# Nanobody design against UPF0250 protein COA42_05480

The target is UPF0250 protein COA42_05480 from Gammaproteobacteria.

Target sequence: MSEQTPPKIEFPCPDYLIKSMGVATDDYKQAVLAVMDKHAPGYDLDKVTVKPSRNGRFISVTVFIVATGLPQLQAIFDDLKKHPSTKMVL

Starting nanobody, numbered sequentially along the chain: EVQLVESGGGLVQAGGSLRLSCAASGFTISGLLLYWYRQAPGKEREWVAAINILGFTDYADSVKGRFTISRDNSKNTVYLQMNSLKPEDTAVYYCNVEEYSSSGGYPEYWGQGTQVTVSS

The predicted pose of the binder on its target:
């Protein structure tokens, strides 16, 4: 009987990467950071990056957080996905 | 040498199913973000599906509920199960990998692609 290999991430996990892509506006970056302020306060602003898509219609915002567990990650994912400008969250 | 090889494409009638595979060699996928993209002739390549290292997934609106991305780290392979196929799904499908990097820079690797053709 084979068992699916579980993720090797232990919590709390420092420097856990969250990537959120949405419509290319300054408002979208701010919306992503507001979600991080709510669920992962104290993330490192110096590590926040914004990368535009090839055609410029979208931006990808990358944030590194201290992930405290799957419930926190699910809450972040859900809040980011509710934003009307979000196209992808990983 | 680093390679991504897509397979499993073909000709299928609308409403049918296909399972695409992308085998990686020369590197291990377990710590990587994995993606499927597609490109129809004369159109821009578009994102289809993504999966992270914990198995969280996301999909383009046009394929939600029909396509499922999965990964098998032990086989170093990523999959795309495509159900309820439509003629507008006709495209060359590409897998792509992205490494985590705290520096913000990471190499992109692309496969050669596999053709999917959905006839009405």
């Amino acid at each position: 009987m084979s068992e699916q290999t579980p993720p090797k991430i232990e919590f709390p996990c420092p420097d856990y990467l969250i990537k959120s892509m949405g419509v290319a506006t300054d408002d979208y970056k701010q919306a992503v950071l507001a979600v991080m302020d709510k669920h992962a306060p104290g993330y490192d602003l110096d590590k926040v990056t914004v990368k535009p898509s090839r055609n410029g219609r979208f931006i990808s915002v990358t944030v590194f957080i201290v992930a405290t567990g799957l419930p926190q990650l699910q809450a972040i994912f859900d809040d980011l996905k509710k934003h009307p400008s979000t196209k992808m969250v990983l | 040498e680093v390679q991504l090889v897509e397979s499993g494409g073909g000709l299928v009638q609308a409403g049918g199913s296909l399972r695409l595979s992308c085998a990686a060699s020369g590197f291990t996928i377990s710590g990587l973000l994995l993606y499927w993209y597609r490109q129809a002739p004369g159109k821009e390549r578009e994102w289809v599906a993504a999966i992270n290292i914990l198995g969280f997934t996301d999909y383009a609106d046009s394929v939600k509920g029909r396509f499922t991305i999965s990964r098998d780290n032990s086989k170093n392979t990523v999959y795309l199960q495509m159900n309820s196929l439509k003629p507008e799904d006709t495209a060359v499908y590409y897998c792509n990998v992205e490494e985590y990097s705290s520096s913000g820079g990471y190499p992109e690797y692309w496969g050669q692609g596999t053709q999917v053709t959905v006839s009405s």

All structures and binding outcomes described here are computed predictions, not measurements.

## Trial 1: L54Y

Binder L54, in CDR2, rests against target I9 and Y16. Replacing it with tyrosine makes the modelled interaction much stronger, and this variant becomes the current lead. Y54 keeps both partners, while the pose shifts so that binder F56 reaches target P7 and I9. Target L90 gains binder L33 and loses binder Y35. A broad aromatic ring probably fits this largely nonpolar patch better than leucine does.

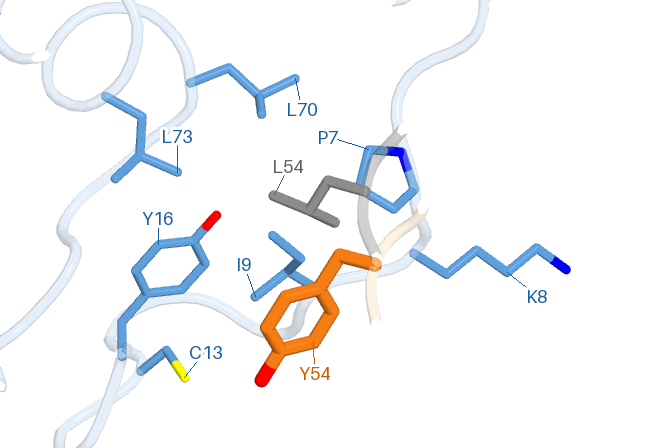
L54Y beside target P7, I9 and Y16, with the old side chain gray, the new one orange and target residues blue. Dashes in these pictures mark polar contacts in a single prediction; only those that persist from model to model count as bonds in the text.

## Trial 2: Y35V

Valine replaces Y35, a binder CDR1 residue that lies against target M88. The modelled interaction weakens sharply. V35 only grazes M88, the pose moves, and salt bridges from binder E98 to target K19 and from binder E108 to target R54 disappear. Valine seems too short to fill the tyrosine's space.

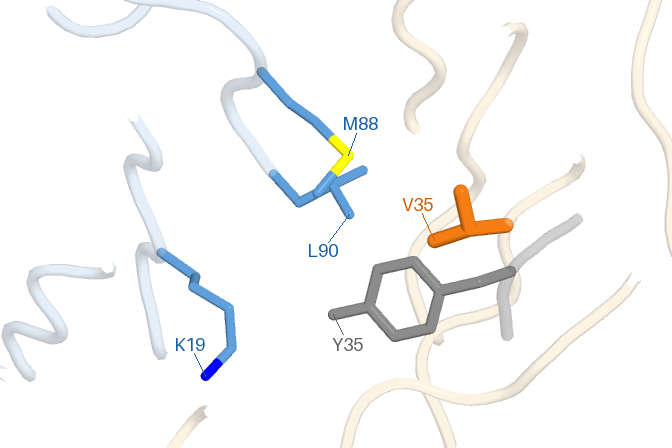
Y35V with target K19, M88 and L90.

## Trial 3: S30I

Binder S30, in CDR1, has no lasting contact with the target. With isoleucine here, the modelled interaction is essentially unchanged, and the current lead stays. I30 finds no partner either, so its added hydrophobic surface probably goes unused.

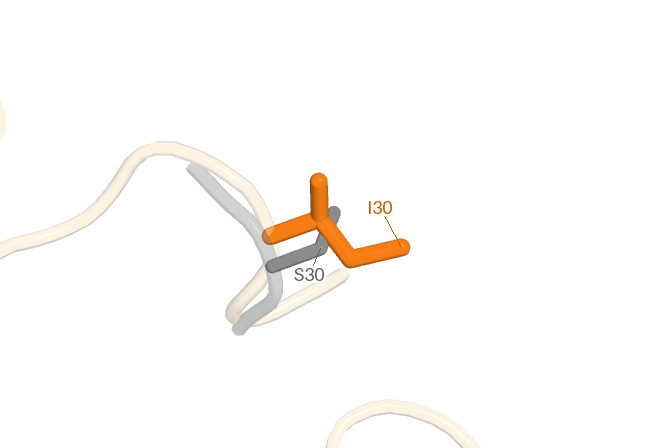
S30I, with no target residue near enough to show.

## Trial 4: Y35L

This substitution puts leucine in place of the binder tyrosine that touches target M88. The result is a much weaker modelled interaction. L35 still meets M88, but the pose shifts and binder E108 loses its salt bridge to target R54. Nonpolar contact with M88 is apparently not enough, and the ring's shape or its hydroxyl may also matter.

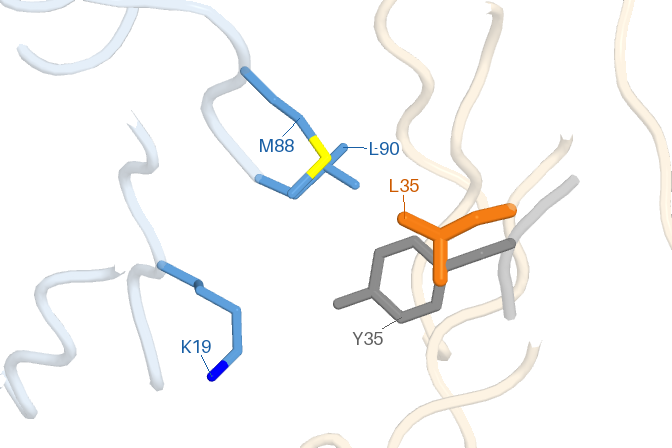
Y35L alongside target K19, M88 and L90.

## Trial 5: Y54L and D58M

Two CDR2 residues change together. Binder Y54 touches target I9 and Y16, while binder D58 forms a salt bridge with target K81, contacts M88 and hydrogen-bonds to the V89 backbone. The modelled interaction gets far weaker. No reliable pose emerges, so new contacts cannot be read. Returning to leucine undoes the gain of trial 1, and methionine cannot supply the aspartate's polar bonds, though its own cost is not isolated.

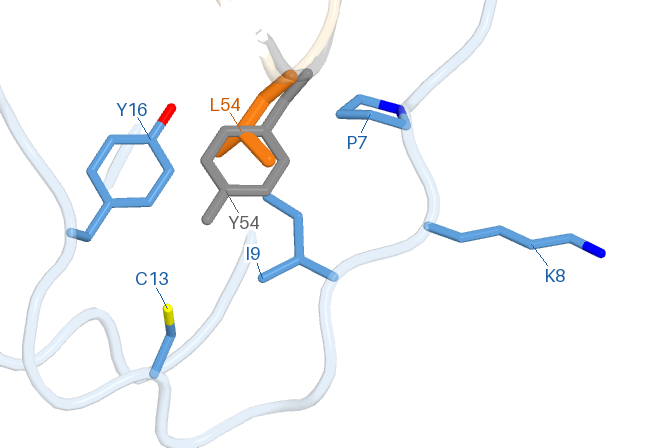
Y54L, with the variant laid onto the earlier design's pose, near target P7, I9 and Y16.

## Trial 6: A50W and T57N

In binder CDR2, A50 sits against target L90 and T57 hydrogen-bonds to target S2. Changing them to tryptophan and asparagine weakens the modelled interaction greatly. W50 reaches target F77, M88, V89 and L90 and bonds to the V89 backbone, while N57 only brushes S2, E3 and Q4. In the shifted pose, binder N52 leaves target L90 and binder D58 leaves target M88. Tryptophan may crowd out its neighbours, but either substitution could be responsible.

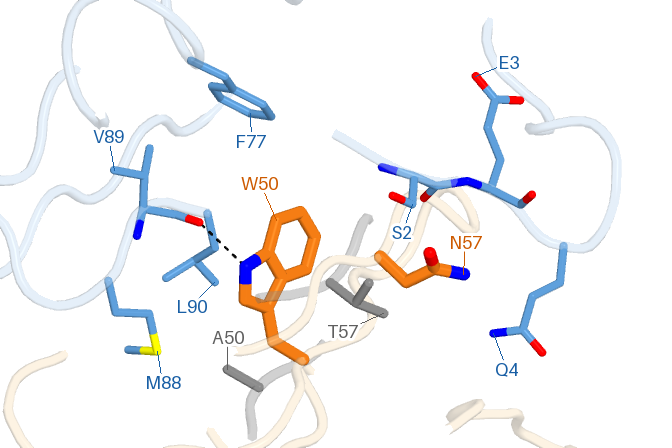
A50W and T57N with target S2, F77, M88, V89 and L90.

## Trial 7: Y54T

Threonine takes the place of binder Y54, whose ring meets target I9 and Y16. A large drop in modelled interaction strength follows. T54 retains both partners and adds a hydrogen bond to Y16, but the pose shifts and binder F56 loses target P7, I9 and Y16. The new bond apparently cannot make up for the missing ring.

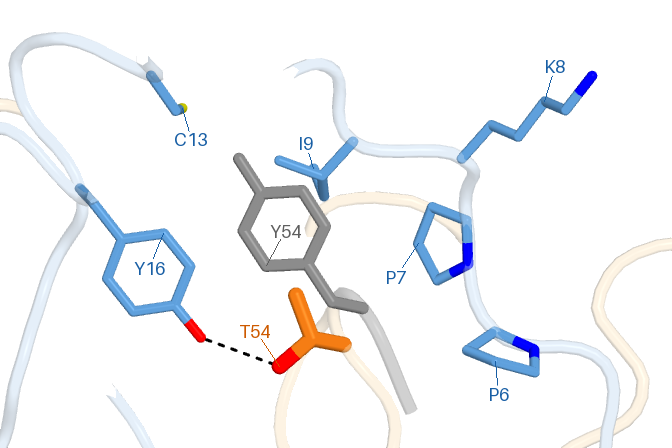
Y54T near target P7, I9 and Y16.

## Trial 8: L33V

Binder L33, in CDR1, contacts target K19 and L90. Shortening it to valine leaves the modelled interaction far weaker. V33 loses K19 and hardly reaches L90, and the pose moves. Leucine's extra length is probably needed to reach these strand residues.

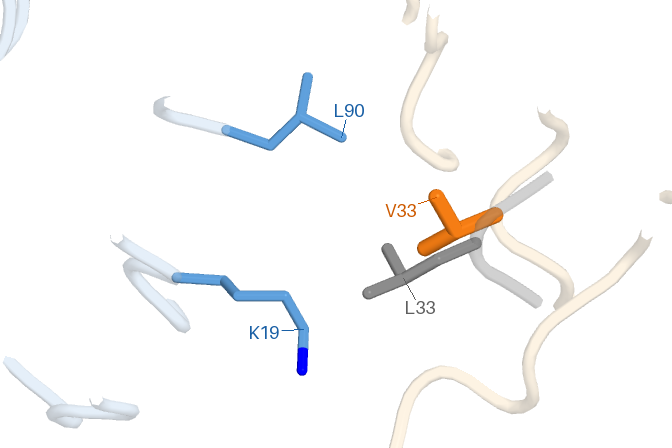
L33V with target K19 and L90.

## Trial 9: Y59R

Arginine replaces Y59, a binder CDR2 residue that only skims target S2. The modelled interaction stays about the same, and the substitution is not kept. R59 makes no persistent contact, which suggests that this position contributes little to the interface.

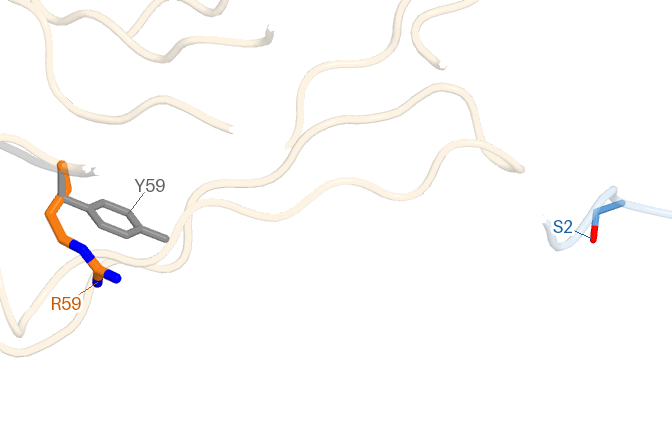
Y59R beside target S2.

## Trial 10: Y35Q

Binder Y35, next to target M88, becomes glutamine. This makes the modelled interaction much weaker. Q35 has only a faint contact with M88, and the pose shifts. Since a flexible polar side chain fares poorly, as valine and leucine do, the position seems to need tyrosine's large, flat ring.

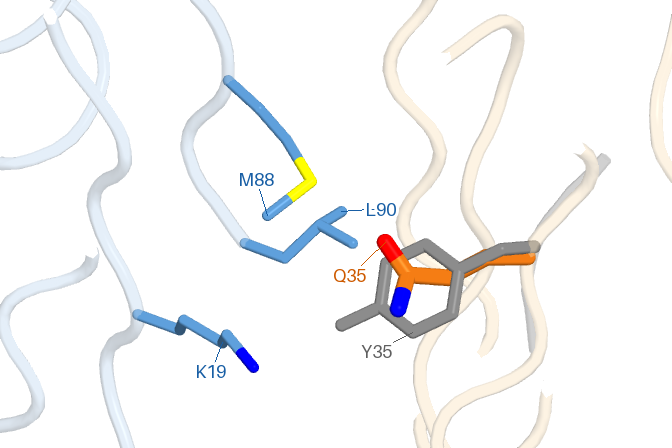
Y35Q among target K19, M88 and L90.

## Trial 11: L33F and G104A

Binder L33 lies against target K19 and L90, whereas G104, in binder CDR3, has no steady partner. With phenylalanine and alanine in their places, the modelled interaction weakens markedly. F33 keeps both contacts and adds target L17, binder Y54 gains a hydrogen bond to the L17 backbone, and A104 stays clear of the target. These contacts do not explain the loss. A poorly fitting ring or a less flexible CDR3 could each contribute.

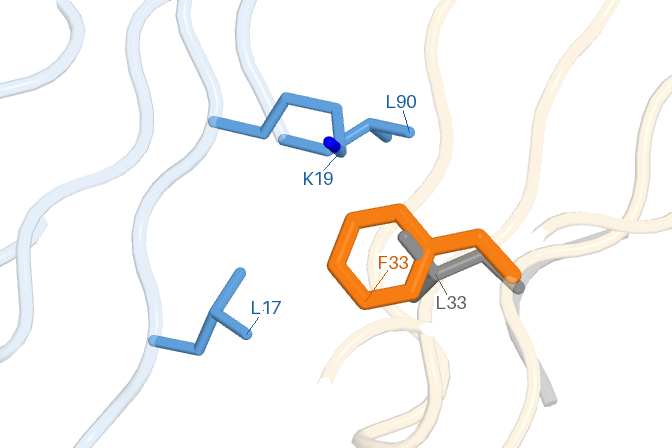
L33F with target L17, K19 and L90.

## Trial 12: Y54A

Alanine replaces the binder tyrosine that sits against target I9 and Y16. The modelled interaction is far weaker for it. A54 touches only Y16. As the pose shifts, binder I53 moves against target I9 and Y16, and binder F56 loses both along with P7. A methyl group is probably too small to hold CDR2 in the same arrangement.

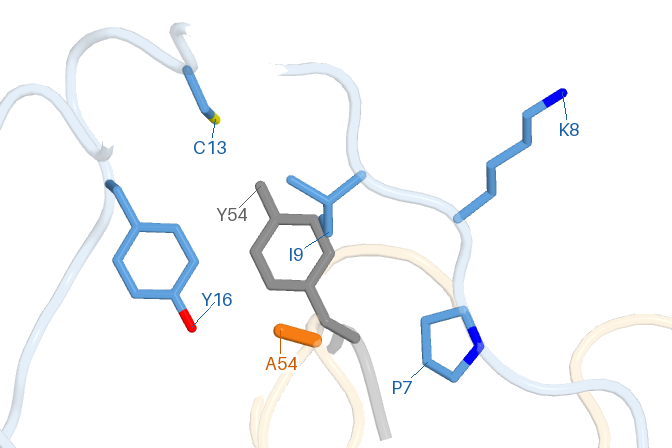
Y54A next to target P7, I9 and Y16.

## Trial 13: F56L

Binder F56, in CDR2, spans target M1, P7, I9, Y16, L73 and F77. Substituting leucine weakens the modelled interaction. L56 retains only F77, so the smaller side chain likely leaves much of this hydrophobic surface uncovered.

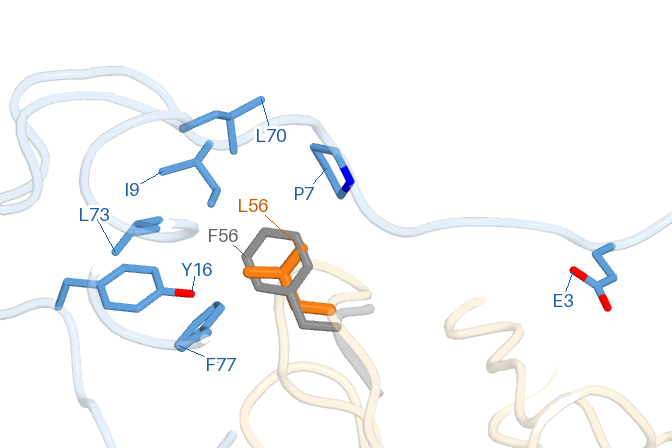
F56L with target P7, I9, Y16, L73 and F77.

## Trial 14: Y54M

Here methionine stands in for binder Y54 at target I9 and Y16. The modelled interaction becomes much weaker. M54 keeps both and also reaches target F11, yet the pose shifts and binder F56 comes away from target P7, I9 and Y16. Taken with leucine, threonine and alanine, this suggests that the aromatic ring matters more than reach or hydrophobicity alone.

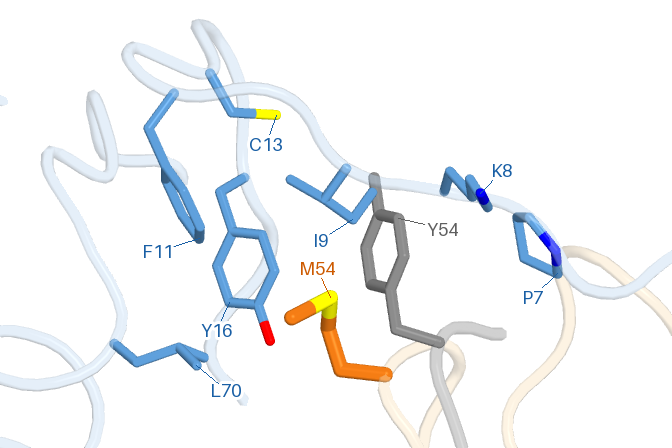
Y54M beside target I9, F11 and Y16.

## Trial 15: I51Y

Binder I51, in CDR2, has only slight contact with target L90. Tyrosine at this position gives a weaker modelled interaction. Y51 comes no more firmly against L90, and nearby contacts rearrange: binder Y35 and A50 gain target L90 and M88 respectively, while binder L33 loses L90 and binder F56 loses target L73. The effect is probably indirect, with the larger side chain disturbing its neighbours.

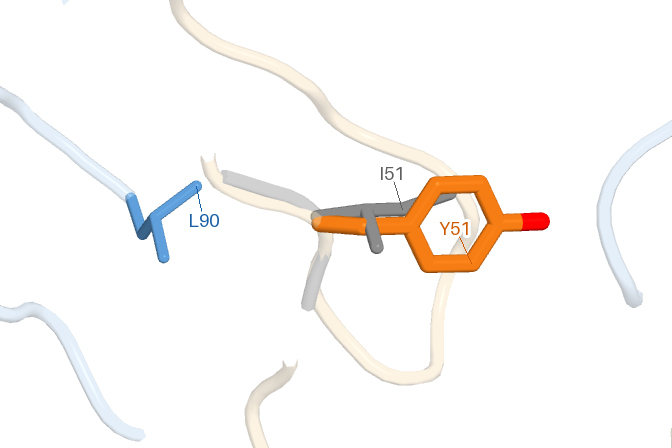
I51Y near target L90.

## Trial 16: P107E

Glutamate replaces P107, a binder CDR3 residue with no stable target contact. The modelled interaction gets stronger, and the variant becomes the current lead, carrying L54Y and P107E. E107 has no steady partner either. Elsewhere, binder Y35 gains a hydrogen bond to target K19 and contact with L90, binder L33 moves from target K19 to L17, and binder F56 loses target P7 and Y16. Removing proline may let CDR3 settle differently, or the negative charge may suit the target's lysines, but no direct contact explains the gain.

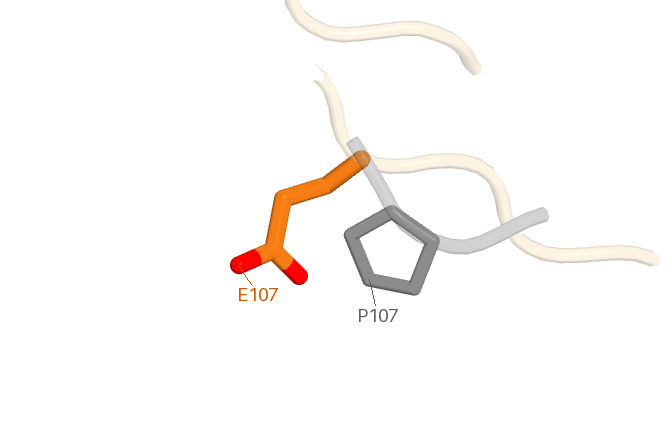
P107E, with the old binder laid onto the new pose and no target residue close enough to show.

## Trial 17: Y100S and Y106D

Two binder CDR3 tyrosines change: Y100, which covers target L17, T49, K51 and T62, and Y106, which leans on target K51. With serine and aspartate, the modelled interaction is weaker. S100 only grazes target L17 and F64, and D106 scarcely meets K51 despite their opposite charges. Binder Y35 also loses its hydrogen bond to target K19. Reduced packing is the likely cause, though the two substitutions cannot be separated.

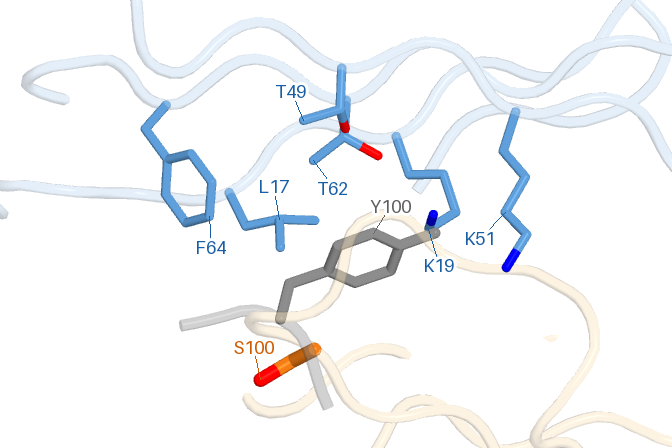
Y100S with target L17, T49, K51, T62 and F64.

## Trial 18: A50T

Binder A50, against target L90, becomes threonine. The modelled interaction loses a great deal of strength. T50 touches both target M88 and L90, while binder D58 loses M88. A branched, partly polar side chain may fit this nonpolar spot badly. The result with tryptophan in trial 6 is also consistent with there being little room.

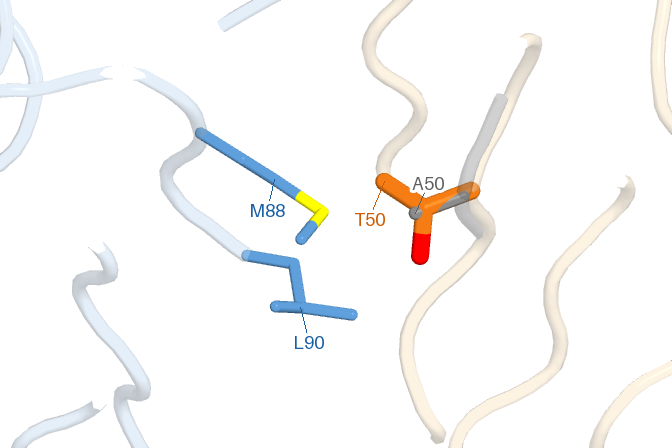
A50T against target M88 and L90.

## Trial 19: I53E and Y100I

Binder I53, in CDR2, just brushes target P7, and binder Y100 lies across target L17, T49, K51 and T62. Glutamate and isoleucine in these positions strengthen the modelled interaction, and both join the current lead. E53 has no lasting contact. I100 keeps L17 and T62 and trades T49 and K51 for target F64, while binder F56 regains target P7. Isoleucine may suit the nonpolar L17 and F64, and glutamate may suit an exposed position, but neither can be credited alone.

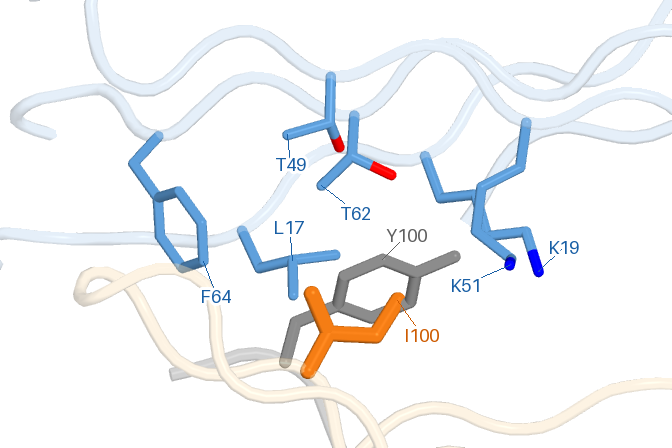
Y100I with target L17, T49, K51, T62 and F64.

## The final design and what the target favors

The best design carries I53E, L54Y, Y100I and P107E. Its modelled interaction is much stronger than that of the starting nanobody, and its interface is predicted with confidence.

Final sequence: EVQLVESGGGLVQAGGSLRLSCAASGFTISGLLLYWYRQAPGKEREWVAAINEYGFTDYADSVKGRFTISRDNSKNTVYLQMNSLKPEDTAVYYCNVEEISSSGGYEEYWGQGTQVTVSS

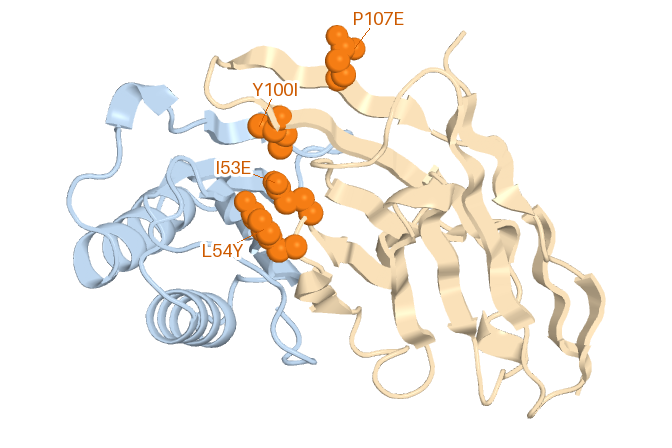
The final complex, with the target pale blue, the binder pale orange and the side chains that differ from the start as orange spheres.

The predictions favor aromatic side chains at binder positions 54 and 56, covering the patch around target P7, I9 and Y16. At the target's M88 and L90 strand, they favor tyrosine at binder 35, which also hydrogen-bonds to target K19, and a small alanine at 50. Leucine is the best residue tried at binder 33, as is isoleucine at 51. Binder 100 appears to suit a sizeable hydrophobic residue facing target L17, T62 and F64, although it only changes alongside other positions.

Charged partners accompany this packing in the final model: binder D58 pairs with target K81, binder E98 with target K19, and binder framework E44 with target R57. None is tested alone. Glutamate is accommodated away from direct contact at binder 53 and 107, and the substitutions at 30 and 59 make little difference.

The predictions argue against giving up the rings at binder 35, 54 and 56, shortening L33, or enlarging A50. Extra contacts from one side chain are no guarantee of a stronger modelled interaction, especially when its neighbours lose theirs.